# Nanobody mutations against a bacterial DUF2750 domain-containing protein

The target is a DUF2750 domain-containing protein from bacteria.

Target sequence: MDKGFESSPEFKAMIKKSARDRYIYSVKRIADWEEAWSLKLNDGFVTTSDKEGNLSMPIWPFKEYAMKCIGDEWEDCKTQKIHLNTLLEEILTNLSEEGTYVVVFKVPEDPEFARVSADDFKNNLLYECS

Starting nanobody, numbered sequentially along the chain: QVQLVESGGGLVQAGGSLRLSCAASGSISSIFDMGWYRQAPGKQRELVAAIFNNGGTRYADSVKGRFTISRDNAKNTVYLQMNSLKPGDTAVYYCNLAQVTPPGLEDYWGQGTQVTVSS

Backbone model:
């Protein structure tokens, strides 16, 4: 485990950035490292719902950002790595068919976070990979 | 390119209400936030209220409970309902649209609309 990353200037700076900055950063980092992170509870990926019943799956570019959100509403969850190919070909395709959104790089207790369609997220990732 | 058209400013007595509108047009991405900022004479521009692409909101402490931001996504229009106005709310109010256009970020500002609250 890279405990040093949570102390790094990058980590500290990014958790304070706007949702838009965190989104661009996430797309670039996921494309570069070819992996993303989410949360699992038991055998299933975590989804959340808003007051209108819309479902979202959270995604982070690095494990440490996801770990910072464990507790409170996600106390019993565990982090799960997702390889980029699985994300693009399986997960985002399934989310698109279900009408489930993606929440990218959420930070604790901040109402500012990016929520995007699975198709838009997939297209933005593909742009970075090209 | 995005254009912002503001309306609704004016002169009002303390305790009164105003509703500001800002219509956005042009090449608007699916990931955008809108908000209102204000600048009083001799002061720096400050955030008043923001509404994020996820529907979440943020307010300056000085306006909480008095101002309400909302958005009509079908018209790409943001509104600021300003109640219980105080002389300290006197300022030029600017609409902002901030969007993600990979690989970068774009910010757009309206021309500003004057709000004057008389005592």
């Amino acid at each position: 485990m890279d405990k040093g990353f949570e102390s790094s200037p990058e980590f500290k700076a990014m958790i304070k950035k706007s949702a838009r900055d965190r989104y661009i950063y996430s797309v670039k980092r996921i494309a570069d490292w070819e992996e993303a992170w989410s949360l699992k509870l038991n055998d299933g990926f975590v989804t959340t719902s808003d007051k209108e019943g819309n479902l979202s799956m959270p995604i982070w570019p690095f494990k440490e950002y996801a770990m910072k959100c464990i507790g409170d509403e996600w106390e019993d969850c565990k982090t799960q790595k997702i390889h980029l190919n699985t994300l693009l070909e399986e997960i985002l395709t399934n989310l698109s068919e279900e009408g489930t959104y993606v929440v990218v790089f959420k930070v604790p207790e901040d109402p500012e976070f990016a929520r995007v369609s699975a198709d838009d997220f997939k297209n933005n990732l593909l742009y970075e990979c090209s | 390119q995005v254009q912002l058209v503001e309306s609704g400013g004016g002169l009002v007595q303390a305790g009164g209400s105003l509703r500001l509108s800002c219509a956005a047009s042009g090449s608007i991405s699916s990931i955008f936030d809108m908000g209102w900022y204000r600048q009083a004479p001799g002061k720096q521009r400050e955030l008043v209220a923001a509404i994020f692409n996820n529907g979440g909101t943020r307010y300056a402490d000085s306006v909480k409970g008095r101002f309400t931001i909302s958005r009509d996504n079908a018209k790409n229009t943001v509104y600021l309902q300003m109640n219980s106005l105080k002389p300290g709310d006197t300022a030029v109010y600017y609409c902002n649209l901030a969007q993600v256009t990979p690989p970068g970020l774009e910010d757009y500002w309206g021309q500003g609309t004057q709000v004057t609250v008389s005592s």

All structures and binding effects here are computed predictions, and none of them comes from an experiment.

## CDR2 and the neighbouring loops

Introducing R58→K in the nanobody's CDR2 is predicted to lower binding. The mutation keeps the positive charge on a shorter side chain. Neither version has a reliable placement on the target, so there are no contacts to compare. The starting nanobody remains the parent sequence, meaning the best design so far and the base for the next mutations.

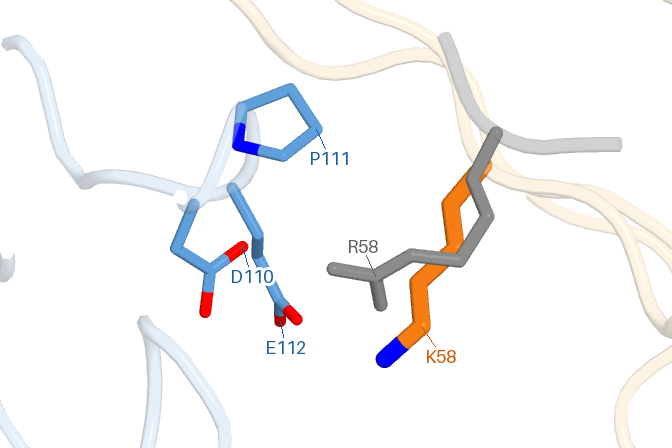
R58→K with target D110, P111 and E112, showing the old side chain in gray, the new one in orange and target residues in blue. Each close-up shows one of several predicted models, with close polar atoms joined by dashes; some don't hold up in repeat predictions, and the text doesn't count them.

With N54→G and R58→K in CDR2 plus P103→K in CDR3, the modelled complex forms less readily. Gaining a glycine and losing a proline can both loosen a loop, but the binding position is still uncertain and the drop cannot be assigned to any one mutation. None is kept.

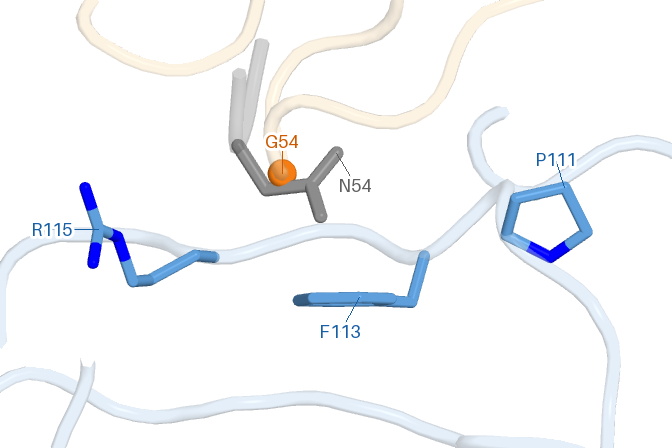
N54→G with target P111, F113 and R115.

Against the parent sequence, F52→L in CDR2 comes out worse in the prediction. Leucine keeps the position hydrophobic but gives up the flat aromatic ring. With no dependable arrangement for either complex, I can't say what that ring touches, and F52 stays.

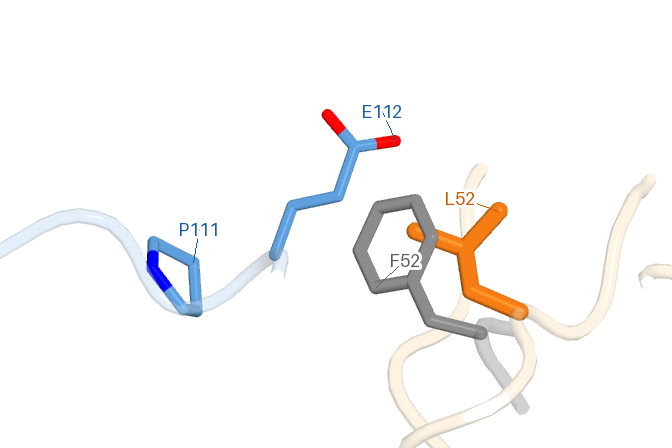
F52→L with target P111 and E112.

For this binder, P103→R is expected to hinder binding. It replaces a rigid CDR3 residue with a long, positively charged one, and the nanobody still has no well-defined site. The cause is unclear, and the proline is retained.

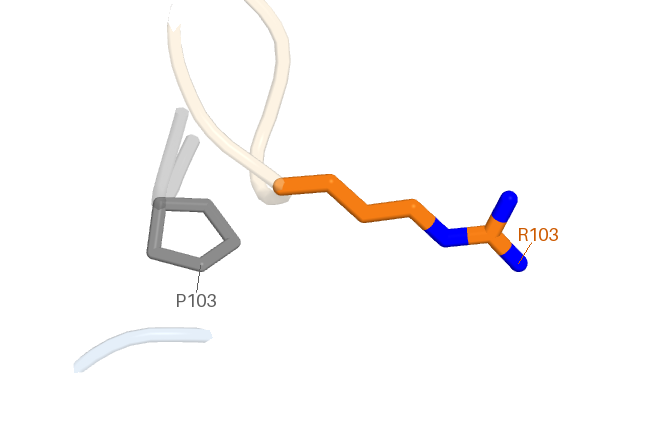
P103→R, with the old binder laid onto the new pose and no target residue close enough to draw.

Introducing D33→T in CDR1 lowers predicted binding. Threonine removes a negative charge and adds a branch next to the backbone. The placement remains too uncertain to explain the result, so the parent sequence is unchanged.

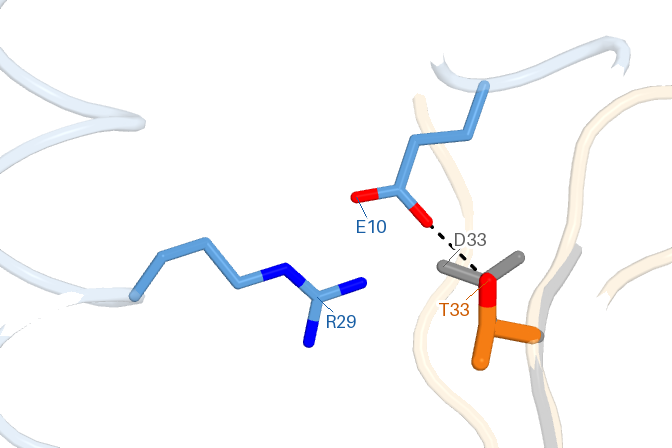
D33→T with target E10 and R29, the old binder laid onto the new pose.

When D33→S, N54→G and R58→K go in together, the modelled complex forms far more readily, and the nanobody now has a well-defined position. Its K58 lies against target E112 and makes a salt bridge with it, a natural pairing of opposite charges. Binder G54 just brushes target F113 and R115, while binder S33 has no consistent contact.

It is tempting to credit the salt bridge, but R58→K fares worse alone, and also alongside N54→G and P103→K. Nor is removing the charge at 33 enough, judging by D33→T. The small residues at 33 and 54 may let the loops settle, but the gain belongs to the combination. All three mutations enter the parent sequence.

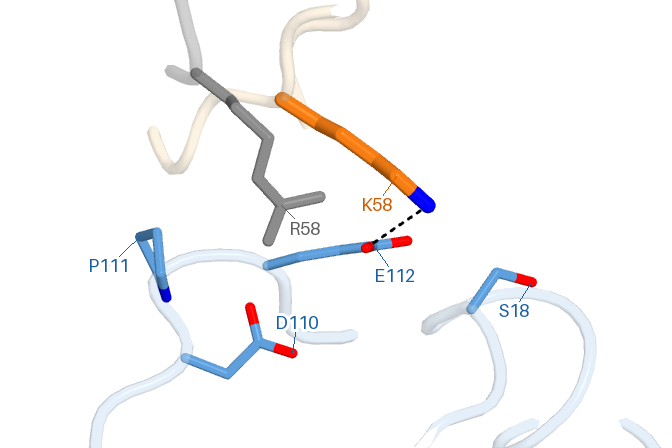
R58→K with target S18, D110, P111 and E112.

## CDR1 and the side chains around target A19, R20 and Y23

Compared with this parent sequence, F52→N and G54→N in CDR2 with L105→Y in CDR3 give a far worse prediction. In the parent, binder F52 rests on target A19 and E112, G54 grazes F113 and R115, and L105 sits against R20 and Y23. The mutant has no reliable placement. It loses a ring at 52 and gains bulk at both 54 and 105, any of which could spoil the fit. All three are discarded.

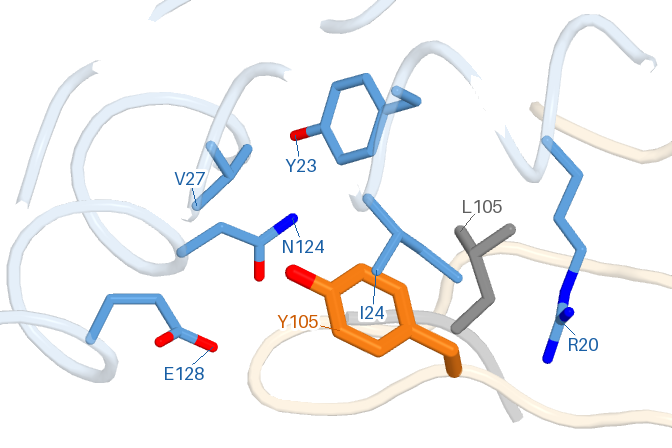
L105→Y with target R20, Y23, I24, V27, N124 and E128.

For this binder, S30→L and F32→I in CDR1 together with L105→I are predicted to hinder binding severely. The parent's S30 hydrogen-bonds to target D120, and its F32 nestles among target R20, Y23, A114 and V116, with binder L105 also touching R20 and Y23. After the mutations, the complex is no longer well defined.

Leucine has no hydroxyl to offer an aspartate, and isoleucine differs in shape from both a phenyl ring and leucine. Each is a plausible cost, but this design cannot separate them. The parent sequence stands.

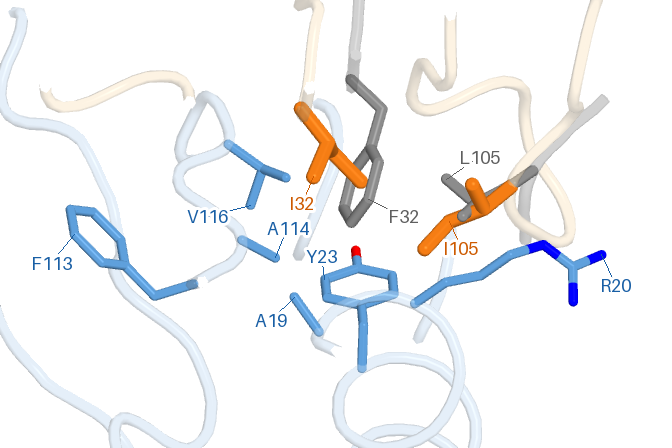
F32→I and L105→I with target A19, R20, Y23, F113, A114 and V116.

Introducing S29→R in CDR1 is expected to raise binding. Neither the serine nor the arginine holds a steady contact with the target here, and the differences appear in other loops. Binder N53 now leans on target R115, and binder P102 gains a backbone hydrogen bond to target N124 while losing its packing against Y127. A small shift of the whole nanobody could be responsible, though the contacts at 29 don't explain it. R29 is carried forward.

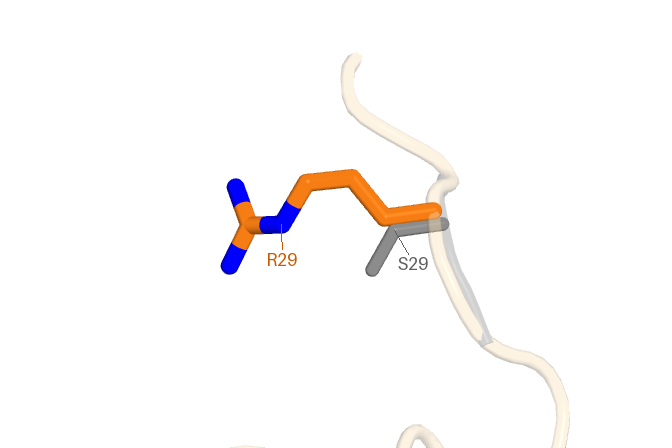
S29→R, with no target residue close enough to draw.

Upon F52→S, the modelled complex forms far less readily. The binder's ring has been lying against target A19 and E112, and with serine there the nanobody loses its defined position altogether. Since this is a single mutation, the loss traces to position 52. My reading is that a small polar side chain cannot replace the ring's broad packing surface in this parent sequence, which keeps F52.

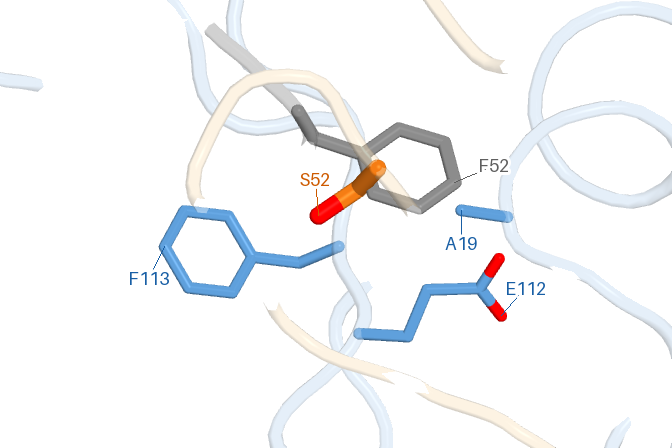
F52→S with target A19, E112 and F113.

## CDR3 and the target helices

Next to the parent sequence, L105→I with D107→S is far worse in the prediction. Binder L105 packs against target R20, whereas I105 touches both R20 and Y23 and adds a backbone hydrogen bond to R20. Meanwhile, the salt bridge from binder D107 to that arginine becomes a hydrogen bond from serine.

Losing the charge pair is a reasonable suspect, since a neutral hydroxyl compensates an arginine less well than a carboxylate does. Isoleucine's branching could also strain the loop, and neither mutation is tested alone. Both are dropped.

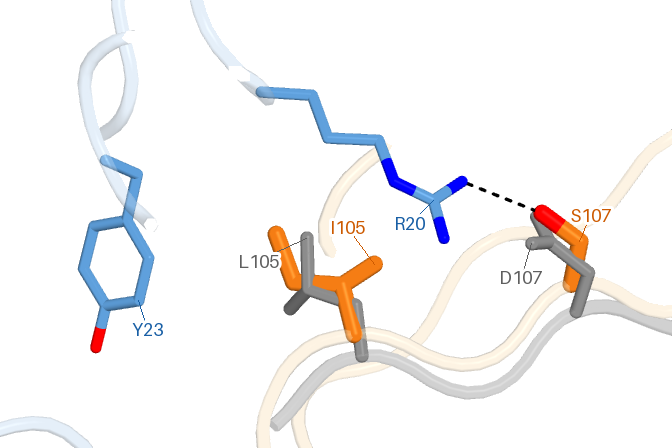
L105→I and D107→S with target R20 and Y23.

For this binder, A98→D in CDR3 strongly hinders predicted binding. The alanine only skims target R20, while the aspartate forms a salt bridge with it. Binder S30 also picks up contacts with target V116, S117 and D120. Elsewhere, though, binder F52 loses its packing on target A19, K58 its packing on E112, and P102 its backbone hydrogen bond to N124.

Target R20 already has binder D107 as a partner in the parent sequence, so I suspect another acid adds little and pulls the nanobody out of register. A new salt bridge has to be weighed against what it displaces. A98 stays.

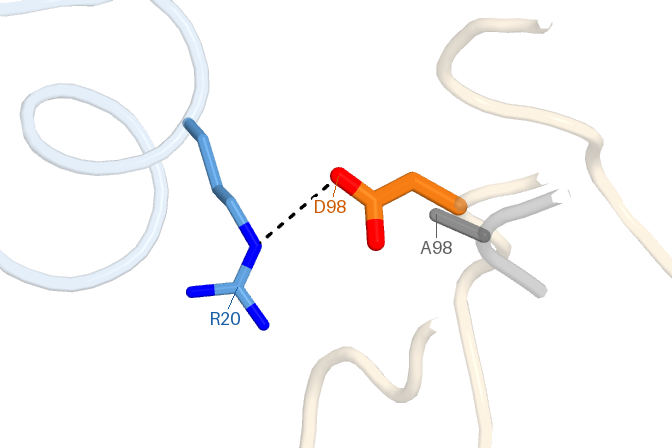
A98→D with target R20.

Introducing P103→M raises predicted binding. Both binder residues pack against target Y127, but methionine offers a longer, flexible, nonpolar side chain that suits an aromatic face. Binder L105 also gains contact with target I24, perhaps because CDR3 can relax without the proline. The earlier lysine and arginine at 103 are poor comparisons, as they sit in designs with no defined placement. M103 joins the parent sequence.

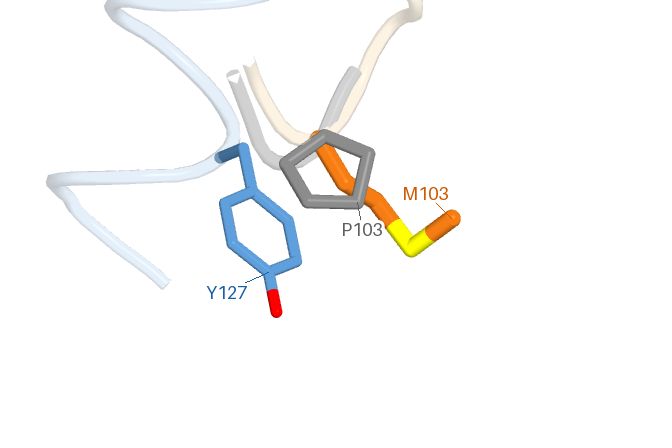
P103→M with target Y127.

## The CDR1 and CDR2 face, with the adjoining CDR3

With F32→W in CDR1 and T101→L in CDR3, the modelled complex forms less readily. Tryptophan keeps the phenylalanine's contacts with target R20, Y23, A114 and V116 and also reaches A19. Binder L101 makes the same backbone hydrogen bond to target N124 as the threonine.

Around them, binder F52 loses target A19 and L105 loses I24, while binder N53 trades packing on target R115 for a hydrogen bond to its backbone. The larger ring may be crowding F52 away from A19, although T101→L could contribute to the drop. Neither mutation is kept.

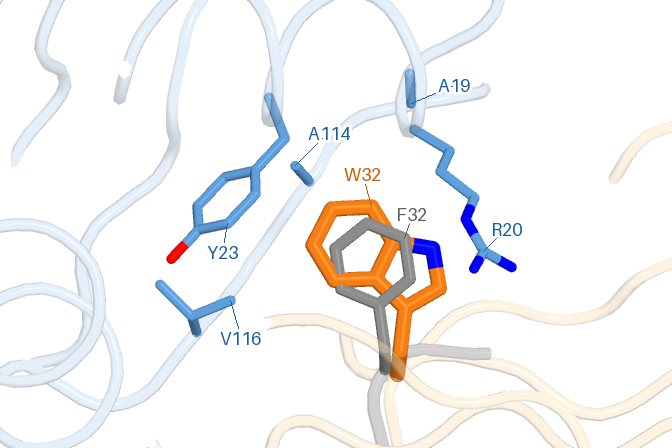
F32→W with target A19, R20, Y23, A114 and V116.

Relative to the parent sequence, G54→V is predicted to be far worse. Valine packs against target F113 and R115, which glycine only brushes. However, neighbouring binder N53 loses its packing and its original hydrogen bond with R115, bonding to that residue's backbone instead, and binder F52 comes off target A19.

The likely explanation is that CDR2 needs either the clearance or the backbone angles that glycine allows. That would also fit the result for the design that restores N54, though it carries other mutations. G54 is retained.

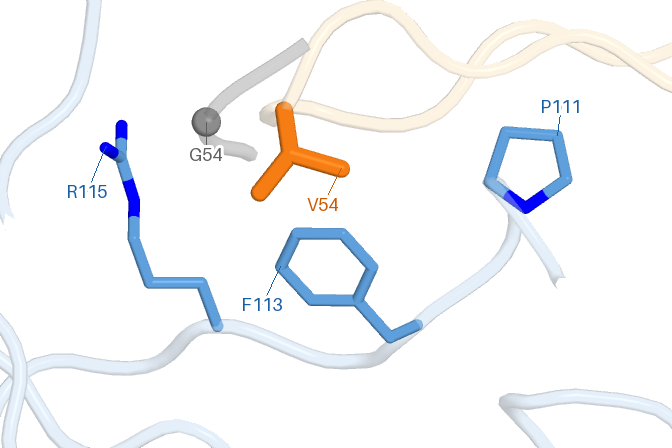
G54→V with target P111, F113 and R115.

For this binder, F52→Y with P102→A is expected to help binding. Tyrosine preserves the ring's packing on target A19, E112 and F113, extends it to R20, and adds hydrogen bonds to E112 and the R20 backbone. Binder A102 keeps the proline's backbone hydrogen bond to target N124, and binder K58 now also touches target S18.

A ring tipped with a hydroxyl suits a site that mixes packing surface with polar groups. The visible gains centre on 52, but P102→A may share the credit. Both are carried forward.

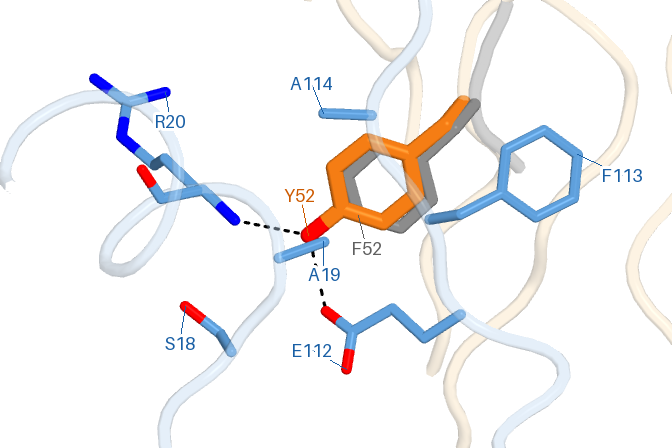
F52→Y with target S18, A19, R20, E112, F113 and A114.

Introducing Y52→A lowers predicted binding. The tyrosine's packing and hydrogen bonds give way to glancing contact with target E112 and F113. Binder F32 gains target A19, but binder N53 loses its hold on target R115, and binder T57 loses a backbone hydrogen bond with target P111.

This suggests that the ring steadies the rest of CDR2 as well as making its own contacts. The penalty is milder than for F52→S, but the parent sequences differ, so alanine and serine cannot be ranked directly. Y52 stays.

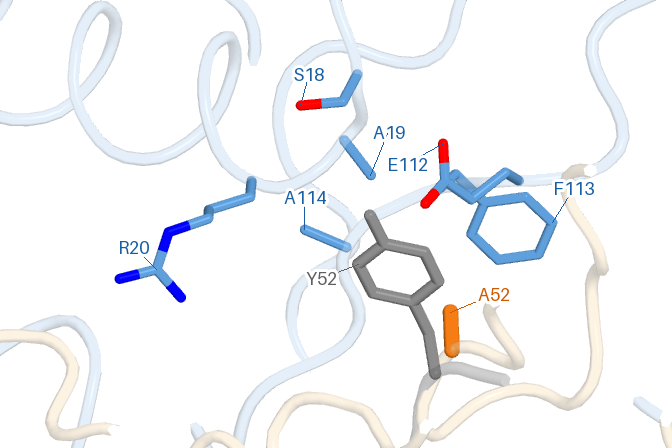
Y52→A with target S18, A19, R20, E112, F113 and A114.

## The whole interface

The best design overall carries S29→R, D33→S, F52→Y, N54→G, R58→K, P102→A and P103→M. It is predicted to bind far better than the starting nanobody, and its interface is modelled with confidence.

Final sequence: QVQLVESGGGLVQAGGSLRLSCAASGSIRSIFSMGWYRQAPGKQRELVAAIYNGGGTKYADSVKGRFTISRDNAKNTVYLQMNSLKPGDTAVYYCNLAQVTAMGLEDYWGQGTQVTVSS

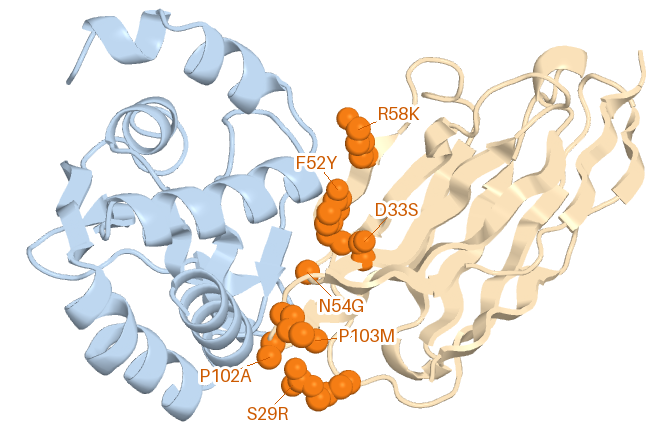
The final complex, with the target in pale blue, the binder in pale orange and side chains that differ from the start as orange spheres.

The predictions favor aromatic binder residues at the centre of the site: phenylalanine at 32 against target R20, Y23, A114 and V116, and tyrosine at 52 against A19, R20, E112 and F113. Position 52 has the more direct support, since every non-aromatic replacement accompanies a worse prediction. In CDR3, nonpolar side chains suit the target's helices, with binder V100 against target D120, M103 on Y127, and L105 on R20, Y23 and I24.

Around that core, the modelled interface pairs complementary polar groups. Binder K58 meets target E112, D107 meets R20, and N53 meets R115. Binder S30 hydrogen-bonds to target D120, and in the final complex binder R29 forms a salt bridge there too. Backbone hydrogen bonds link binder T57 to target P111 and E112, and binder 101 and 102 to target N124. The predictions also favor keeping binder G54 and A98 small, while S33 is supported only as part of a combination.

The changes to avoid, going by these predictions, are removing the ring at binder 52, putting valine at 54 and adding an acid at 98. Resizing F32, altering L105 or neutralizing D107 also looks risky, although those mutations appear only in groups. An extra contact at the mutated position is a poor guide here when neighbouring residues lose theirs.